# Tuning a minibinder against a TraR/DksA family regulator

The target is a TraR/DksA family transcriptional regulator from Rathayibacter: MSTSARTAHSPSEDRISAETYESDRLARRLELLEESIAEGERALRGFVDPRSGEVVPPARGGHREQVLSNLAIERALVERIRRTGPSRS

The starting design is a 65-residue minibinder: DFLEYFSAEELRAEAARLIEEARRNGASYEERYNLRSILRILAAQDDADEEEVEYLREQAEEVLA

The predicted pose of the binder on its target:
């Protein structure tokens, strides 16, 4: 967080800091969502944990339904953020 | 869909519930996946309290190891 209430800043410096903060916040949200989407996609295909060697089978049954539901939500959030993120016209 | 329909407060409550269950009973891979997904969705909500989200992430680390 870079906001400072203790120093007098020019209006343009305050506006730039707020725009930078909002852009960074949205980027962090996108990164988290994209990581979660990648995880859900691996869950559908199955994978081998590279550290432990554990084989995780493709999602099935109720877990598969959960993964598909979460992916739908996460993809919709990414689309919403990309469409309405930092101001652009 | 289900999670898109809930508010940040409802997602927070569900995350807290899953954490408490995992503390008592352990968590399968499937349960850990769901908890991670809920926390990421919660963090992306416009009305989410960042301090509460961070607190929940710290609590979840104990059960997501």
């Amino acid at each position: 967080m870079s906001t400072s209430a203790r120093t007098a800043h020019s209006p343009s410096e305050d506006r730039i800091s707020a725009e930078t903060y909002e852009s960074d916040r949205l980027a962090r949200r996108l990164e988290l969502l994209e990581e979660s989407i990648a995880e859900g996609e691996r869950a559908l295909r199955g994978f081998v944990d590279p550290r432990s060697g554990e084989v995780v089978p493709p999602a099935r049954g109720g877990h598969r339904e959960q993964v598909l539901s979460n992916l739908a939500i996460e993809r919709a959030l990414v689309e919403r953020i990309r469409r309405t993120g930092p101001s652009r016209s | 869909d289900f999670l898109e329909y809930f508010s940040a407060e409802e997602l927070r409550a569900e995350a807290a519930r899953l954490i408490e269950e995992a503390r008592r009973n352990g968590a399968s891979y499937e349960e850990r996946y769901n908890l991670r997904s809920i926390l990421r969705i919660l963090a992306a909500q416009d009305d989410a309290d960042e301090e509460e989200v961070e607190y929940l992430r710290e609590q979840a680390e104990e059960v997501l190891a």

The site is mostly helical. One stretch of the target presents R29, L32, L33, S36 and E39, another presents H63, Q66, N70, I73, E74 and L77, and F47 and V56 add a hydrophobic patch. The binder meets this mix of charged, polar and greasy side chains mainly with its second helix.

All structures and outcomes here come from computation, and none has been measured in the lab. Each mutant is compared with the baseline, the best design up to that point.

## Helix 2 and the target's helical face

What happens when the binder takes R40L, A44H and E50F? Predicted affinity is far lower. Binder R40 forms a salt bridge with target E39 and a hydrogen bond with S36, while leucine offers only packing against L32 and L33. H44 trades target R29 and L33 for L77, and F50 loses the hydrogen bond to target Y21. The missing polar contacts are a plausible cause, though no single mutation can be blamed.

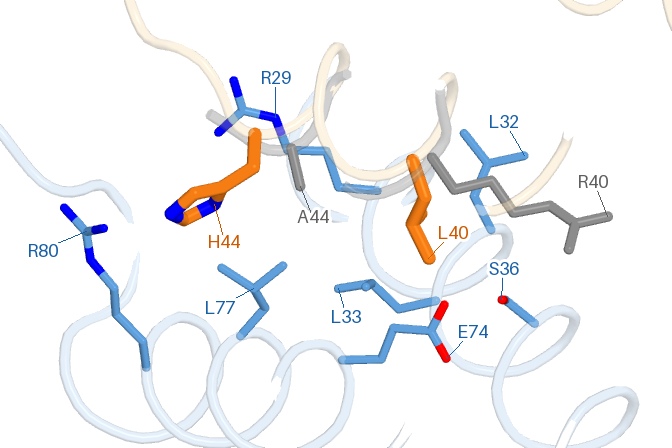
R40L and A44H near target R29, L32, L33, S36 and L77, with old side chains in gray, new ones in orange and target residues in blue. The close-ups each come from a single predicted structure, whose polar contacts are dashed; only those that persist from model to model count as bonds in the text.

How about Y33F with E50G? The pair underperforms in silico. The binder's ring at 33 still rests against target E39, H63 and V67, but without a hydroxyl it cannot hydrogen-bond to N70. Glycine gives up target Y21, and binder S37 loses its bonds to target N70 and E74. Glycine may also loosen helix 3.

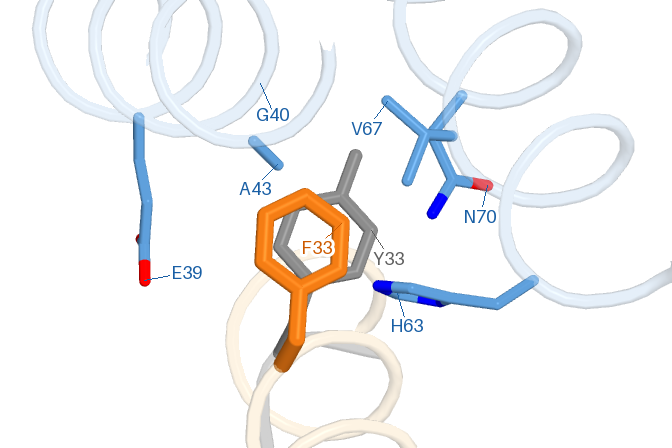
Y33F among target E39, H63, V67 and N70.

What do R40K, D46M and E50V do together? They are predicted to be strongly deleterious. Lysine keeps the salt bridge to target E39 but lacks arginine's hydrogen bond to S36 and its packing against L32 and E35. M46 exchanges a salt bridge with target R29 for contact with L26, and V50 leaves target Y21. Keeping the charge at 40 is not enough in this combination.

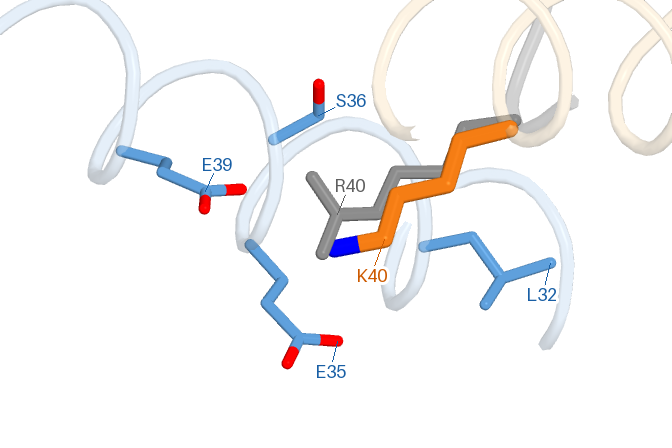
R40K beside target L32, E35, S36 and E39.

Where do E4A, I41M and R57L leave the design? They are predicted to be neutral. Like isoleucine, methionine covers target I73 and E74, though it touches N70 in place of L77. Binder E4 and R57 only graze the target to begin with, so there is probably little to lose. The starting design remains the baseline.

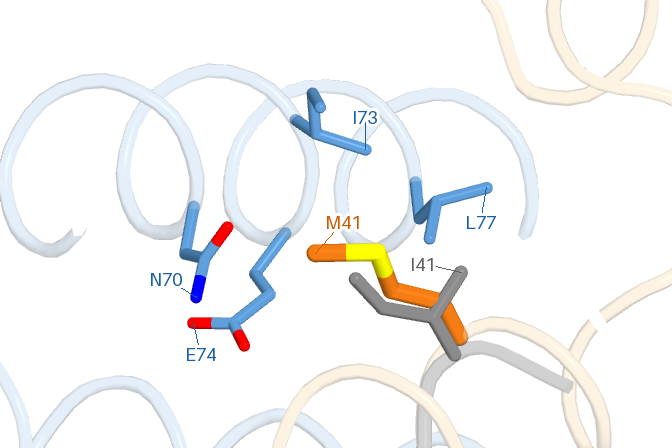
I41M with target N70, I73, E74 and L77.

What comes of S37N, A43V and R57V? This mutant is computed to be highly unfavorable. It has no reliable bound arrangement, so its contacts cannot be read. In the baseline, binder S37 hydrogen-bonds to target N70 and E74, and binder A43 makes a backbone hydrogen bond with target R29. Asparagine and valine are relatively poor helix formers, but that explanation is only a guess.

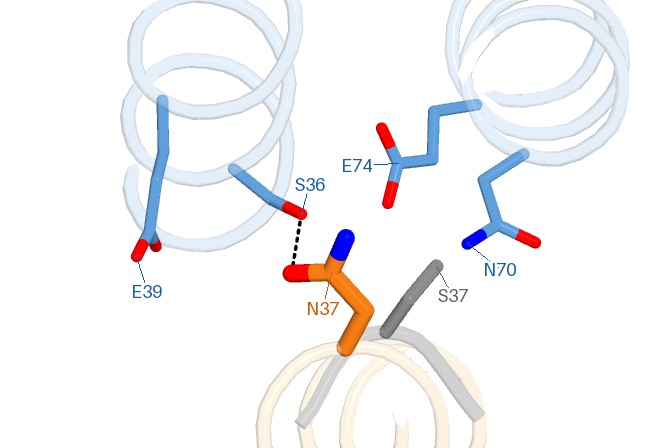
S37N near target S36, E39, N70 and E74.

## Around target H63, V56 and N70

How does E4A fare alongside E30W? The pair outperforms the baseline in silico. Binder E30 touches only target H63, whereas tryptophan spreads across target A43, V56, A59, H63 and V67 and hydrogen-bonds to H63. Binder R32 also gains a salt bridge to target E54. Since A4 makes no lasting contact, the large ring on a mostly nonpolar surface is the likelier contributor. Both mutations are carried forward.

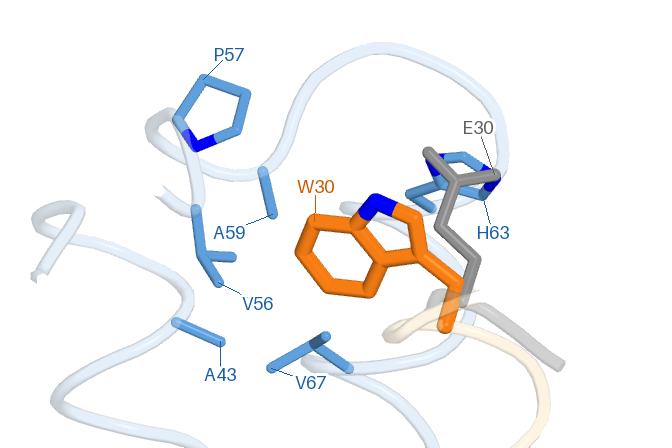
E30W among target A43, V56, A59, H63 and V67.

What if L3F, S37R and E50Q are added? Predicted affinity is about the same, and the baseline stays. Arginine replaces serine's hydrogen bonds to target N70 and E74 with a salt bridge to E74, while F3 and Q50 have no stable partner. The binder shifts, and its D46 gains a salt bridge to target R25 as its W30 leaves target V56. Gains and losses may simply cancel.

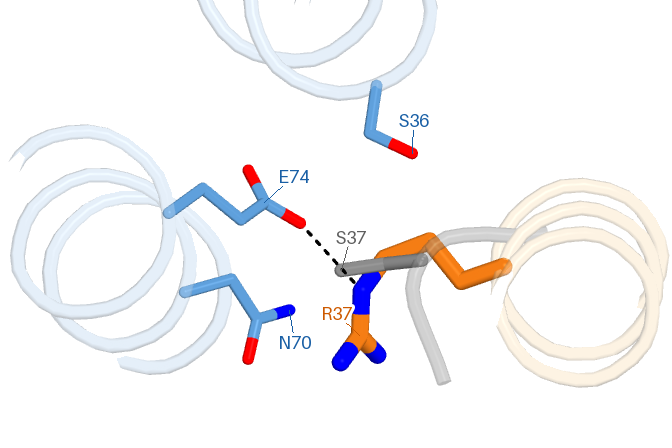
S37R beside target S36, N70 and E74.

What is the effect of Y29M plus Y33F? It is predicted to be severely deleterious, and the complex cannot be placed with confidence. In the baseline, binder Y29 hydrogen-bonds to target E39 and lies against F47 and V56, while binder Y33 covers target E39, G40, V67 and N70. Altering both tyrosines may remove too much support at once.

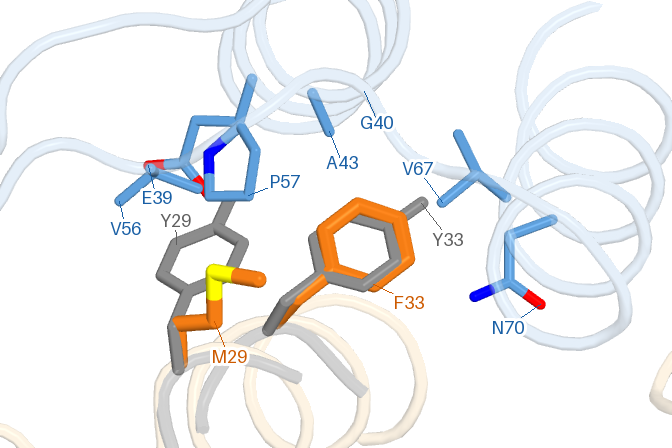
Y33F and Y29M near target E39, V56, V67 and N70.

And F6P, W30A and D46E? Predicted affinity is higher, and all three enter the baseline. Alanine surrenders the tryptophan's broad packing, and E46 loses the salt bridge to target R29. However, the binder repositions: its P6 meets target I73, its Y5 meets I73 and L77, and its E14 hydrogen-bonds to target Q66. New hydrophobic contact from the N-terminal loop may outweigh the losses.

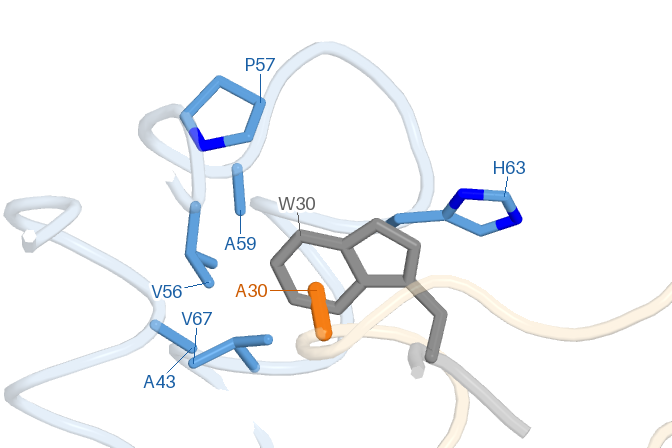
W30A with target A43, V56, A59, H63 and V67.

How does this baseline respond to L3I and Y29F? The mutant underperforms by a wide margin in silico. Phenylalanine keeps the packing against target A43, F47 and V56 but drops tyrosine's hydrogen bond, now made to target R42. Binder N34 also loses its bond to the backbone of target H63, and I3 merely brushes target A72 and I73. These modest changes do not fully explain so large a drop.

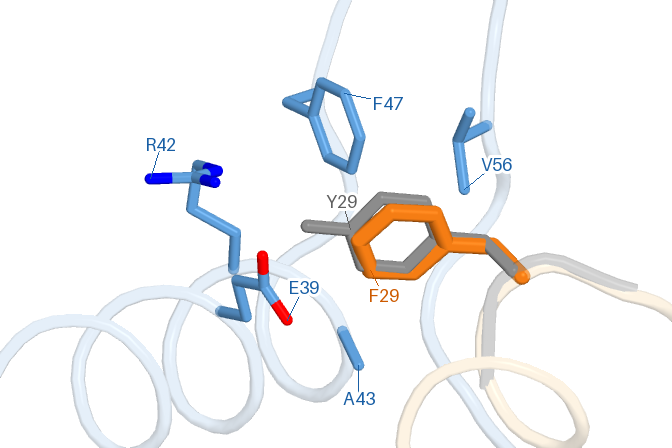
Y29F near target R42, A43, F47 and V56.

What about E9P, N34L and E52D? The set is computed to be unfavorable. Binder N34 hydrogen-bonds to target N70 and to the backbone of H63 and V67. Leucine fills similar space but cannot make those bonds. Positions 9 and 52 have no steady contact with the target, although proline could disturb helix 1, whose E14 loses its bond to target Q66.

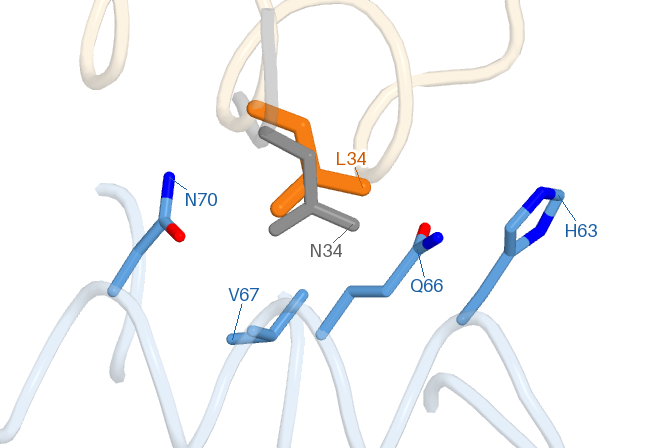
N34L among target H63, Q66, V67 and N70.

## The N-terminal loop and the start of helix 2

What do Y5E, A30R and A43G bring? Predicted affinity falls sharply. Binder Y5 lies across target I73, L77 and R80, whereas glutamate makes only a salt bridge to R80. R30 touches target H63, and G43, like the alanine before it, hardly reaches target R29. As the binder moves, its bonds to target Q66 and R42 disappear, though others form to N70. The new charge pair may be poor compensation for the ring's packing.

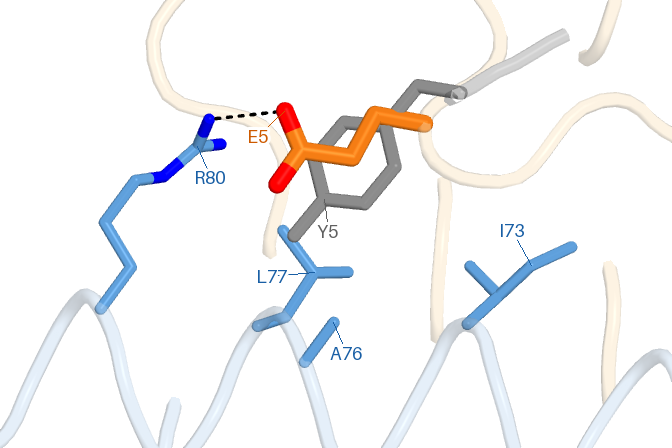
Y5E beside target I73, A76, L77 and R80.

How do Y5N, E14K and E31R compare with the baseline? They underperform in silico. N5 only skims target R80, and the two charge reversals remove hydrogen bonds from binder E14 to target Q66 and from binder E31 to target H63. Each mutation loses contacts, so the cost may be shared.

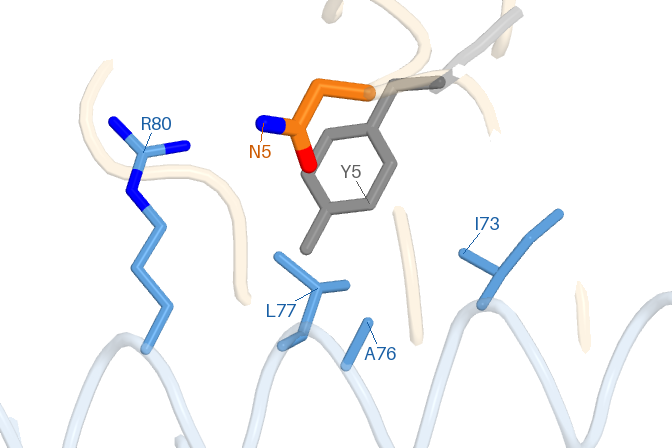
Y5N with target I73, A76, L77 and R80.

What follows from E14R, Y29R and S37R? The three arginines are computed to be very unfavorable, and no trustworthy complex emerges. The residues they replace hydrogen-bond to target Q66, R42 and E74, respectively. S37R appears in an earlier neutral mutant, which points tentatively to the other mutations or the combination. An arginine at binder position 29 might, for example, be repelled by target R42.

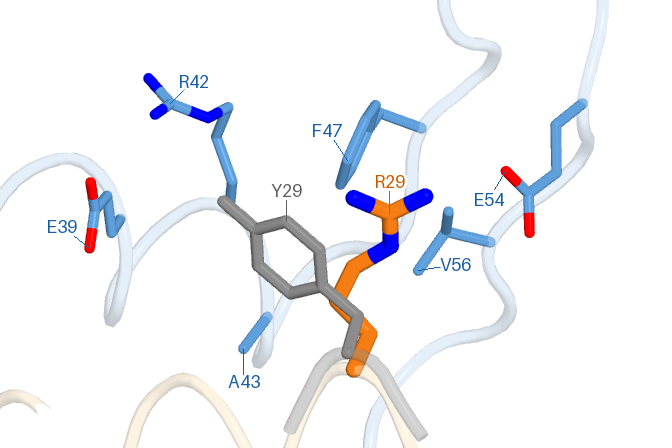
Y29R laid onto the baseline's pose, near target E39, R42, F47 and V56.

## Along the length of helix 2

Where do I38H and R40Q land? Predicted affinity is essentially unchanged, and neither is kept. In this baseline, binder R40 only grazes the target, so it has no salt bridge to lose, and glutamine settles against target L32 and S36. Position 38 stays marginal, and the binder shifts, trading contacts elsewhere. The value of R40 seems to depend on how the binder sits.

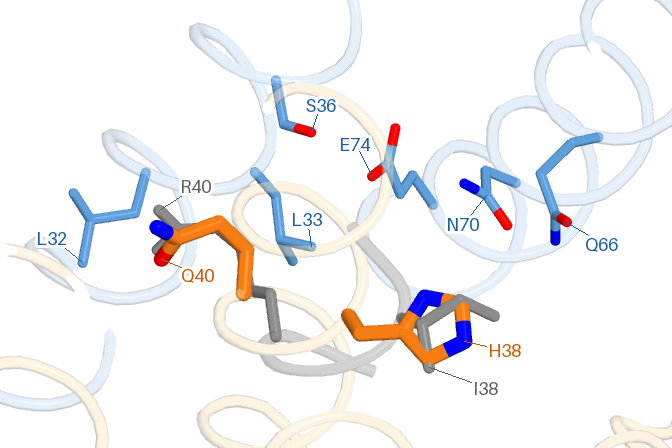
R40Q and I38H near target L32, S36, Q66 and N70.

What happens with Y29E, A30S and I41M? The combination is predicted to be beneficial and becomes the baseline. E29 largely leaves the target's F47 and V56 patch, but S30 hydrogen-bonds to target H63, and M41 reaches target L77 while retaining N70, I73 and E74. The binder shifts, bringing its Y33 against target H63 and Q66 and restoring the bond from its S37 to target N70. These gains may make the ring at 29 dispensable. I41M also appears in a neutral mutant, so it cannot take the credit alone.

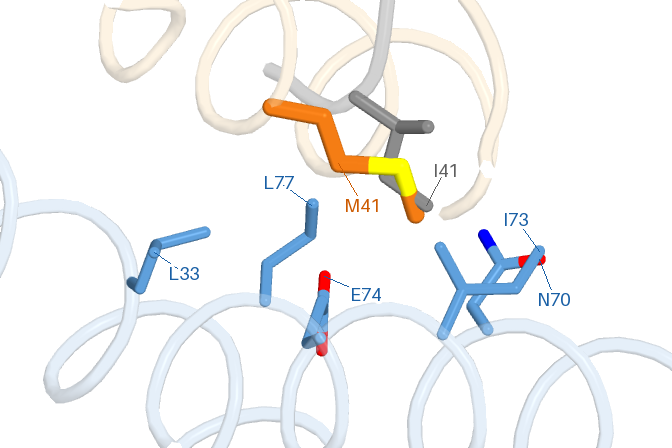
I41M among target L33, N70, I73, E74 and L77.

## The whole interface

That last mutant is the best design overall, with far higher predicted affinity than the start and a confidently modelled interface. It carries E4A, F6P, Y29E, E30S, I41M and D46E.

Its sequence is: DFLAYPSAEELRAEAARLIEEARRNGASESERYNLRSILRMLAAQEDADEEEVEYLREQAEEVLA

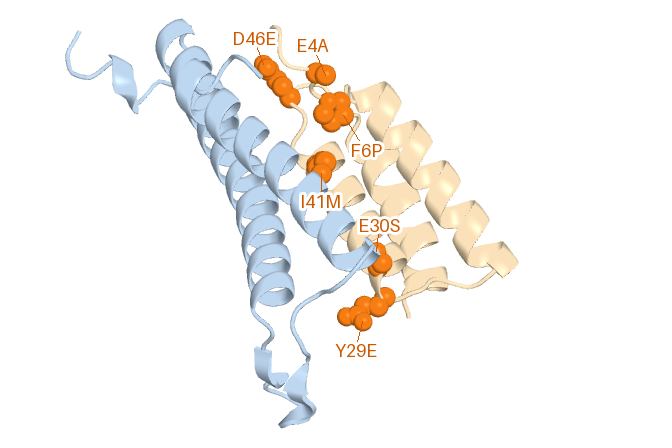
The final complex, with the target in pale blue, the binder in pale orange and side chains that differ from the start as orange spheres.

The predictions favor a binder helix with a polar center and hydrophobic support. Binder N34 and S37 supply compact hydrogen-bonding groups for target Q66, N70 and E74. Tyrosine at 33 spans target E39 and the surface from H63 to N70, while arginines at 36 and 40 pair with E39, although glutamine at 40 is tolerated in one pose. A hydrophobic side chain at 41 covers target I73 and L77, and a small alanine at 44 fits against target R29 and L33.

At the edges, the favored design puts Y5 against target A76 and R80, P6 against I73, S30 against H63, and an acidic E50 beside R25. Position 30 accepts very different sizes as the pose changes.

The predictions argue against making positions 34 and 40 nonpolar, removing the hydroxyl of Y33, or replacing Y5 with a smaller polar residue. Replacing Y29 is favorable only as glutamate alongside S30 and M41. Because every mutant combines several mutations, these preferences are best read in the context of their neighbors.